# Substitutions in a nanobody against holo-[acyl-carrier-protein] synthase

The target is holo-[acyl-carrier-protein] synthase from Eubacteriales.

Target sequence: MIRGIGIDLLETERIRAALERPGFREKYYTAAELALSPRQLANNFAVKEAVAKAFGFGFRYFGPVEIEVLRDAAGKPYVRLHGRAGKMALRLRIKKVHVSLSDTERHIMAAAVMER

Starting nanobody, numbered sequentially rather than by an antibody scheme: QVQLVESGGGLVQAGGSLRLSCAASGFTSNILPYWWYRQAPGKEREWVAAINVGTGATWYADSVKGRFTISRDNAKNTVYLQMNSLKPEDTAVYYCNVVRKRSYLRASSYWGQGTQVTVSA

Backbone model:
Amino acid sequence: MIRGIGIDLLETERIRAALERPGFREKYYTAAELALSPRQLANNFAVKEAVAKAFGFGFRYFGPVEIEVLRDAAGKPYVRLHGRAGKMALRLRIKKVHVSLSDTERHIMAAAVMER
Amino acid sequence: QVQLVESGGGLVQAGGSLRLSCAASGFTSNILPYWWYRQAPGKEREWVAAINVGTGATWYADSVKGRFTISRDNAKNTVYLQMNSLKPEDTAVYYCNVVRKRSYLRASSYWGQGTQVTVSA
């Protein structure tokens, strides 16, 4: 059963500018994420936004760092939920979070589908 | 205590080369990413290059791709930025940076003092 769907579209340059500010990487990314390229970090932020929208409360109860975005062996993005985001998923009986992204030089689009 | 020290900056003619070094001390971790940034007078700090020290993977800003090479000597805990075909637009203070995550909620950022690179026409 679909519990929620989230879509995020953002300008790549806004996230690139944010990545250059002191404090941004420290606050929003896990250690495993910080090993990724700057482009992948920007893409991950869009995925975090889409997941927050799929929950339906944005980042009201947890932060973007709690939505970890990694890549499997085939390069496909996937999500791990930590802390309060993980607890919320359990409370809502969410079994899987499916994510996808696409990007161009100017935009990043991410989608998230939550499945019970 | 983690400290980063940049060196190798200086004055060079356009078309020339410089090699910057970032020496790290107080580190025991070998998985922290190293990032090079630069800041020209009156401009925002911008990213230049990065290296994943665990995998050896490297990434470059479009403005420096093909001209700059980032590398690491793991035995010396030192990261290098080889800068070739330098342009006046490359004039800036160059900083190296690492972020150390103690948990998903706690992080520390470490910056060196910077090294000046000046490229004359």

All structures and outcomes here are computed predictions, untested by experiment.

## Lysine in place of Ser29, isoleucine in place of Val99

Can a mutant with Lys29 and Ile99 out-bind the starting nanobody? Yes, it is predicted to. In the binder's CDR3 loop, Val99 rests against target Glu26 and Leu34, and the larger isoleucine also reaches target Arg25. Position 29, in CDR1, makes no lasting contact either way, so the extra packing is the likelier cause, though the pair is not separated. This mutant becomes the working design.

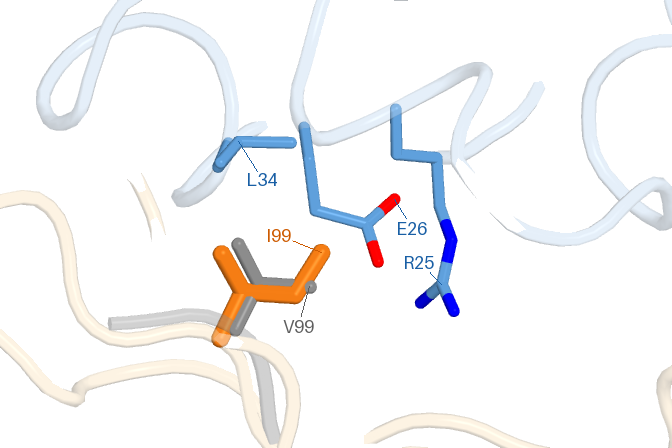
Isoleucine (orange) in place of Val99 (gray), with target Arg25, Glu26 and Leu34 in blue. Only one of the repeated predictions is pictured each time, with dashes for its possible hydrogen bonds; the text follows the consensus of the predictions, so the two can differ.

## Valine in place of Pro33

Briefly, what does Val33 do for binding? It greatly improves predicted binding. Both proline and valine at this CDR1 position only graze target Leu34 and Ala35, but the pose shifts. Binder Leu32 now meets target Ala31, binder Trp35 moves from target Arg25 to Pro38, and binder Trp47 gains a backbone hydrogen bond with target Glu20. Binder Ile99 leaves target Arg25 and Glu26. Removing proline's rigid ring may let the nanobody settle better. Val33 is carried forward.

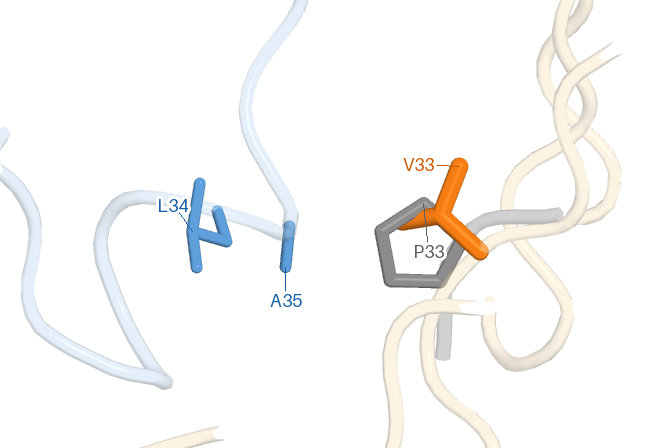
Valine in place of Pro33, with target Leu34 and Ala35.

## Asparagine in place of Leu32, threonine in place of Asn52

What impact do Asn32 and Thr52 have on binding strength? Predicted strength drops sharply. Polar Asn32 only brushes target Ala31, where leucine packs. In CDR2, Thr52 touches target Ala35 but lacks asparagine's hydrogen bond to its backbone. The pose shifts, breaking the hydrogen bond between the backbones of binder Leu105 and target Ala31. Either substitution could be responsible, and neither is kept.

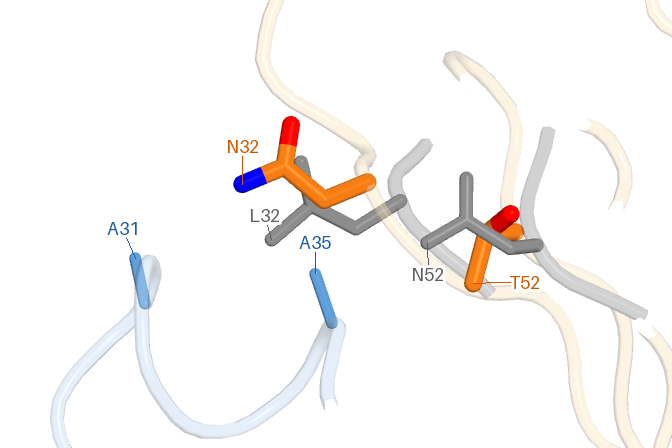
Asparagine in place of Leu32 and threonine in place of Asn52, with target Ala31 and Ala35.

## Lysine in place of Arg106

Does Lys106 weaken binding? Yes, severely, according to the prediction. In CDR3, Arg106 hydrogen-bonds to the backbone of target Glu26 and lies against target Val65. Lysine does neither, only skimming target Ala31, and binder Leu105 loses its backbone bond. Positive charge alone seems insufficient here, and Arg106 stays.

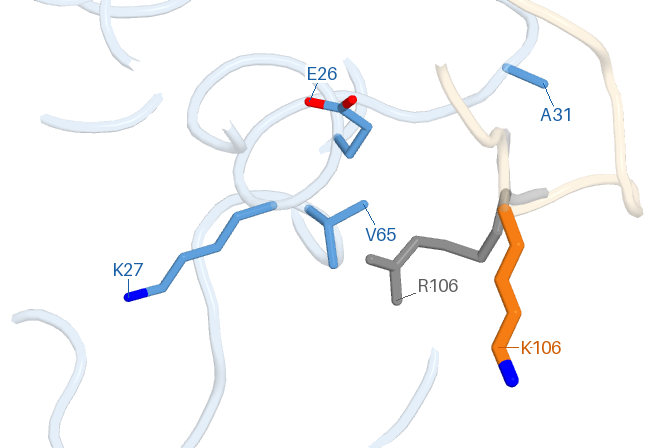
Lysine in place of Arg106, with target Glu26, Lys27, Ala31 and Val65.

## Phenylalanine in place of Leu105

Can the Phe105 mutant out-bind the working design? No, the prediction is a tie. Both residues lean on target His82 and form the backbone bond with target Ala31. The aromatic ring apparently does the same hydrophobic job as leucine, which is retained.

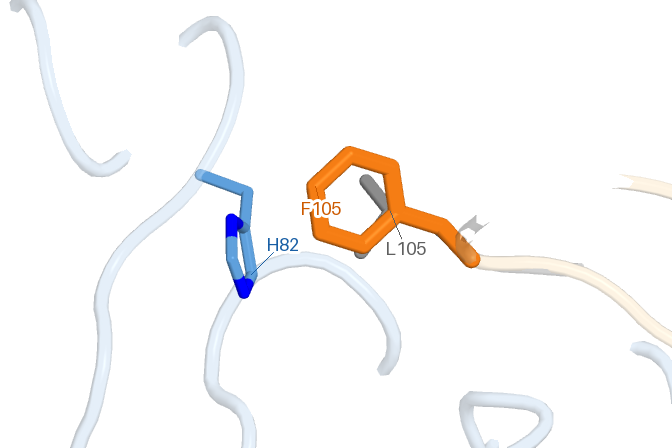
Phenylalanine in place of Leu105, with target His82.

## Glycine in place of Leu32, leucine in place of Ile99

In short, how do Gly32 and Leu99 affect binding? They badly impair it in the model. Lacking a side chain, Gly32 loses target Ala31. Leu99 keeps target Leu34 and adds Arg25 and Glu26, but binder Trp47, Leu105 and Arg106 all lose hydrogen bonds. Leu32 may help seat the binder, although its role is not isolated. Both substitutions are dropped.

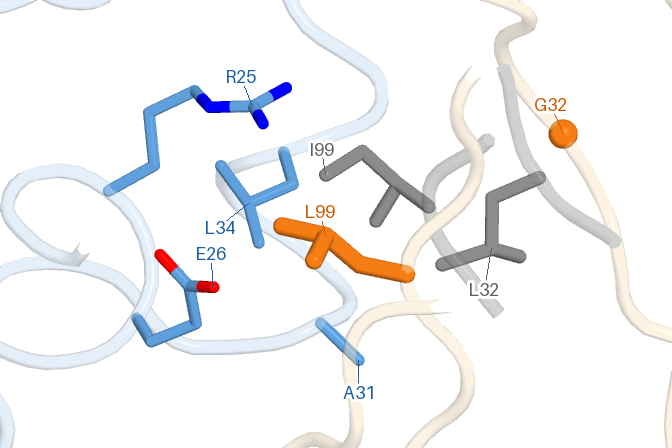
Glycine in place of Leu32 and leucine in place of Ile99, with target Arg25, Glu26, Ala31 and Leu34.

## Glycine in place of Tyr104

What is the impact of Gly104 on binding strength? Computed strength is essentially unaffected. Neither tyrosine nor glycine at this CDR3 position holds a stable contact with the target, which probably explains why the ring is dispensable. The working design keeps Tyr104.

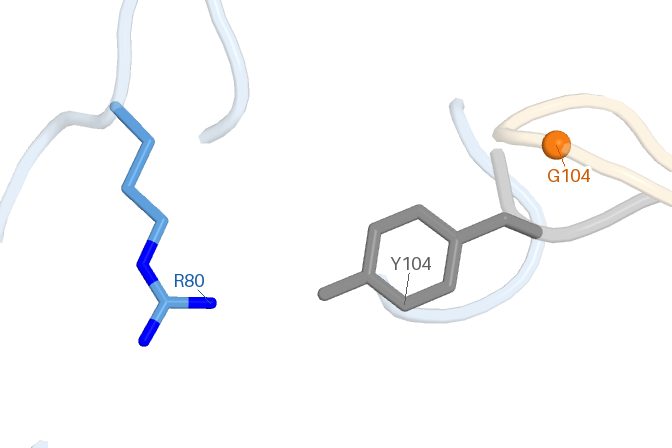
Glycine in place of Tyr104, with target Arg80.

## Asparagine in place of Ser109

Does Asn109 weaken binding? Yes, the predicted loss is large. Serine and asparagine both touch and hydrogen-bond to target Glu26, so the local contacts do not explain it. Elsewhere, binder Leu105 and Arg106 lose their bonds to the target backbone, and binder Trp47 stops packing against target Glu20. The larger amide may nudge CDR3 out of position. Ser109 stays.

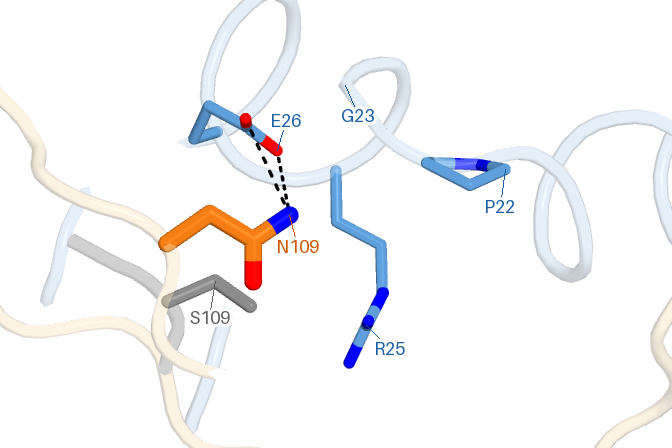
Asparagine in place of Ser109, with target Pro22, Gly23, Arg25 and Glu26.

## Valine in place of Ile99, leucine in place of Ser109

Can a mutant with Val99 and Leu109 out-bind the working design? No, their modelled binding is about level. Val99 still meets target Leu34. Leu109 gives up serine's hydrogen bond to target Glu26 but lies against both Glu26 and neighbouring Arg25, while binder Tyr37 loses its bond to the backbone of target Leu19. Added packing may offset the lost bonds. Neither substitution is adopted.

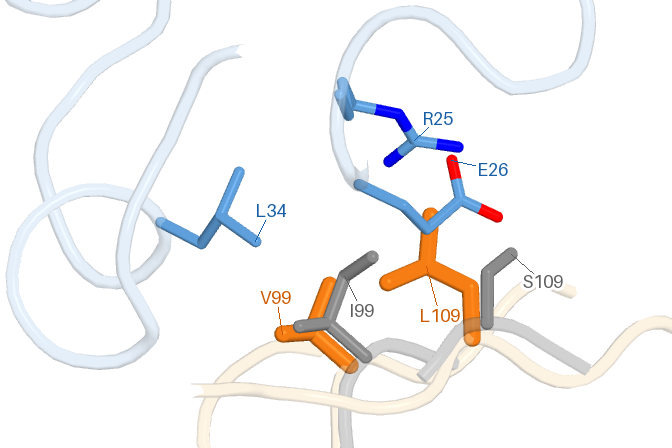
Valine in place of Ile99 and leucine in place of Ser109, with target Arg25, Glu26 and Leu34.

## Phenylalanine in place of Tyr104, lysine in place of Ala107

Briefly, what do Phe104 and Lys107 do for binding? They are expected to impair it greatly. Phe104 gains contact with target His82. Where Ala107 sits against target Ala31, the long lysine instead reaches target Leu34 and bonds to the backbones of target Glu26 and Tyr29. Yet binder Trp47, Asn52 and Leu105 lose hydrogen bonds, suggesting that the new contacts displace more useful ones. The working design is unchanged.

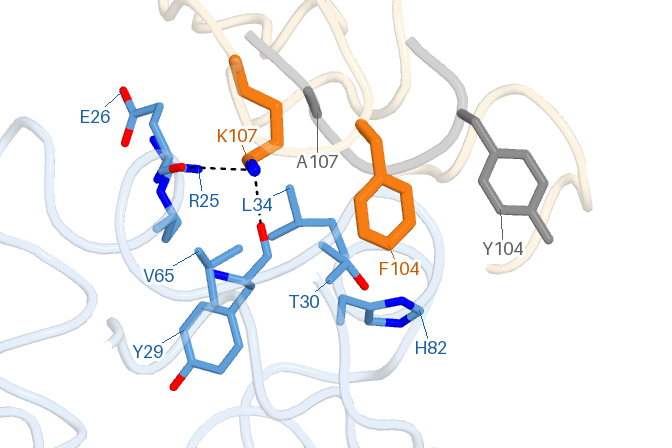
Phenylalanine in place of Tyr104 and lysine in place of Ala107, with target Glu26, Tyr29, Leu34 and His82.

## Leucine in place of Asn52, lysine in place of Ser109

How do Leu52 and Lys109 change binding strength? It falls steeply in the prediction. Asn52 and Ser109 hydrogen-bond to target Ala35 and Glu26 respectively, and leucine's side chain cannot form such a bond. The mutant cannot be placed reliably on the target, however, so the cause remains uncertain. It is set aside.

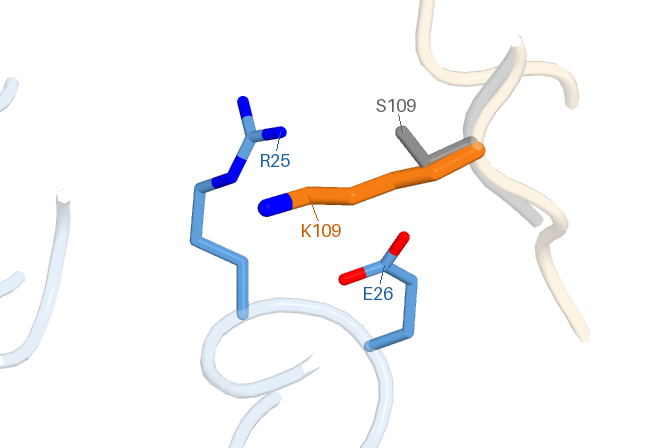
Lysine in place of Ser109, with target Arg25 and Glu26, shown with the mutant laid onto the working design's pose.

## Methionine in place of Leu105, phenylalanine in place of Ala107

Do Met105 and Phe107 weaken binding? Yes, by a wide computed margin. Both original residues contact target Ala31, and Leu105 also meets target His82. A phenyl ring may not fit where alanine sits, but without a trustworthy pose this is conjecture. Neither substitution is kept.

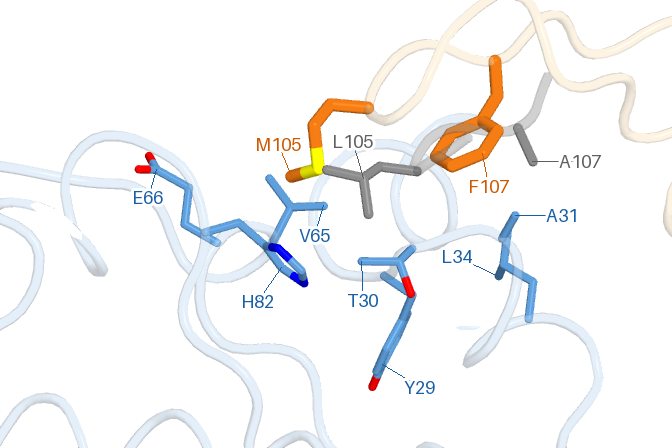
Methionine in place of Leu105 and phenylalanine in place of Ala107, with target Ala31, Leu34, Val65 and His82.

## Isoleucine in place of Tyr104, aspartate in place of Leu105

Can a mutant with Ile104 and Asp105 out-bind the working design? No, it is predicted to fall far short. Ile104 merely grazes target Ala31. Asp105 loses leucine's packing with target His82 and its backbone bond with target Ala31, and binder Trp47 and Arg106 also lose hydrogen bonds. Since position 104 tolerates glycine, the charge at hydrophobic position 105 is the stronger suspect. The pair is discarded.

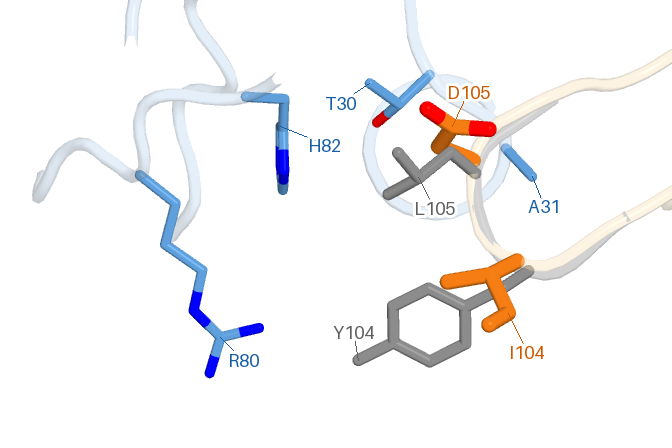
Isoleucine in place of Tyr104 and aspartate in place of Leu105, with target Thr30, Ala31, Arg80 and His82.

## Glycine in place of Trp35, asparagine in place of Ser109

In short, how do Gly35 and Asn109 affect binding? They strongly impair predicted binding, and no dependable pose emerges. Glycine removes the CDR1 ring that rests on target Pro38. Asn109, replacing the serine beside target Glu26, is already very damaging alone, so the cost of losing tryptophan is unknown. Both are dropped.

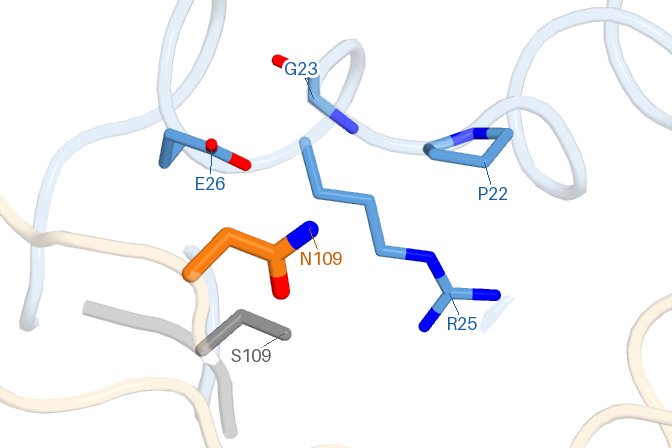
Asparagine in place of Ser109, with target Pro22, Gly23, Arg25 and Glu26.

## Valine in place of Ile99, serine in place of Ala107

What impact do Val99 and Ser107 have on binding strength? Modelled strength decreases greatly. Their predecessors pack against target Leu34 and Ala31 respectively, whereas the new residues make only glancing contacts. Binder Leu105 loses its backbone bond, and binder Arg106 lets go of target Glu26 and Val65. Val99 is tolerated alongside Leu109, which points tentatively to polar Ser107. The working design stands.

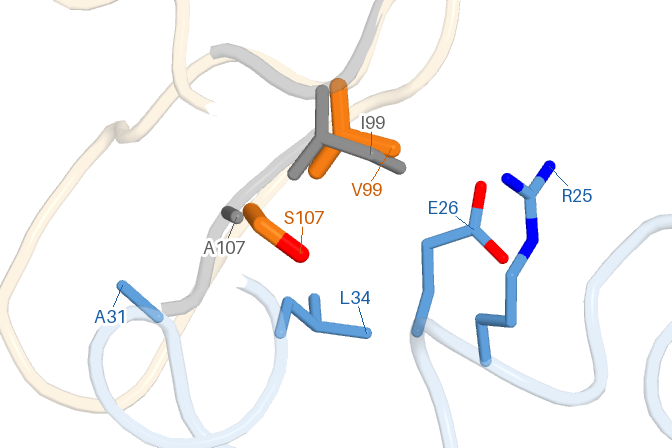
Valine in place of Ile99 and serine in place of Ala107, with target Arg25, Glu26, Ala31 and Leu34.

## Aspartate in place of Ser103, tyrosine in place of Arg106

Do Asp103 and Tyr106 weaken binding? No, predicted binding looks about the same. Position 103 has no persistent contact before or after. Tyr106 loses arginine's bond to the backbone of target Glu26 but, unlike lysine, still lies against target Val65. That packing may matter more than the charge. Neither substitution is carried forward.

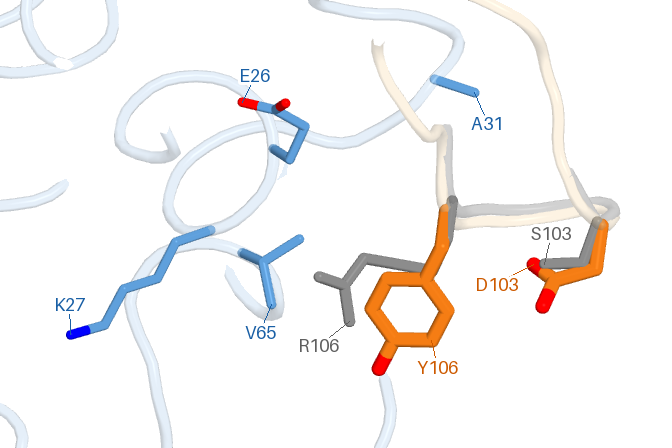
Aspartate in place of Ser103 and tyrosine in place of Arg106, with target Glu26, Lys27, Ala31 and Val65.

## Tryptophan in place of Ile99, arginine in place of Lys101

Can a mutant with Trp99 and Arg101 out-bind the working design? Yes, in the prediction it can. Where Ile99 meets only target Leu34, tryptophan's broad ring also spans target Arg25 and Glu26. Arg101 settles against target Ala31, which lysine only brushes. Binder Val33 and Trp35 gain packing with target Ala35 and Arg25 respectively, while binder Tyr37 trades its contacts with target Leu19 and Arg25 for a hydrogen bond to target Glu20. Fuller packing plausibly explains the gain, though neither substitution can be credited alone. Both are kept.

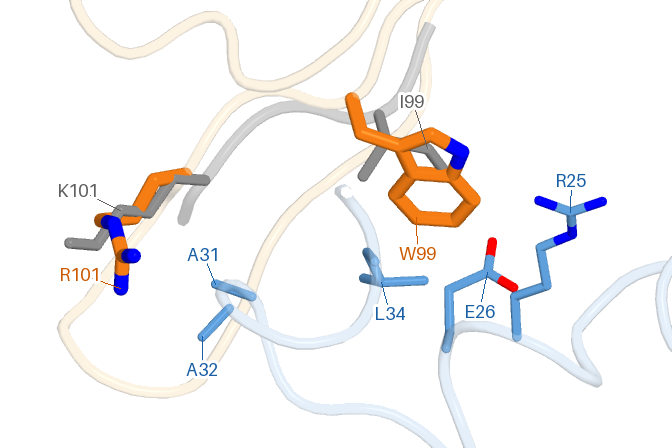
Tryptophan in place of Ile99 and arginine in place of Lys101, with target Arg25, Glu26, Ala31 and Leu34.

## What this target wants from a binder

The best design carries Lys29, Val33, Trp99 and Arg101, and is predicted to bind far better than the starting nanobody, with a confidently modelled interface.

Final sequence: QVQLVESGGGLVQAGGSLRLSCAASGFTKNILVYWWYRQAPGKEREWVAAINVGTGATWYADSVKGRFTISRDNAKNTVYLQMNSLKPEDTAVYYCNVWRRRSYLRASSYWGQGTQVTVSA

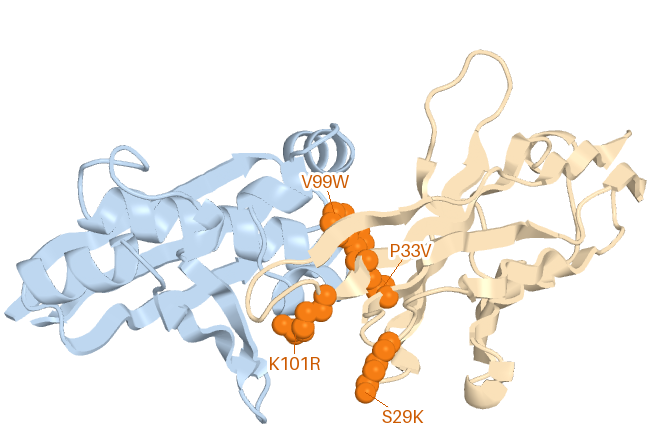
The whole final complex, with the target pale blue, the binder pale orange and side chains that differ from the start as orange spheres.

The predictions favor aromatic and aliphatic packing along the target's stretch from Glu20 to Pro38. Binder Trp35, Trp47 and Trp59 gather around target Pro38, and binder Trp99 covers target Arg25, Glu26 and Leu34. Binder Tyr37 and Asn52 add hydrogen bonds to target Glu20 and Ala35. Valine is strongly preferred to proline at binder position 33, apparently for the pose it allows.

Around target Ala31, the favored binder residues are Leu32, Arg101 (tested only with Trp99) and small, nonpolar Ala107. Binder position 105 suits leucine or phenylalanine against target His82, and position 106 suits arginine or tyrosine reaching target Val65. Binder positions 103 and 104 appear permissive.

In the binder, the predictions argue against Lys106 and Asn109 and, less certainly because they come from paired substitutions, against glycine or asparagine at 32, replacing Asn52, aspartate at 105, and bulky or polar residues at 107. Above all, they favor preserving the backbone bond between binder position 105 and target Ala31: it is missing from every much poorer mutant with a reliable pose, even those that gain other contacts.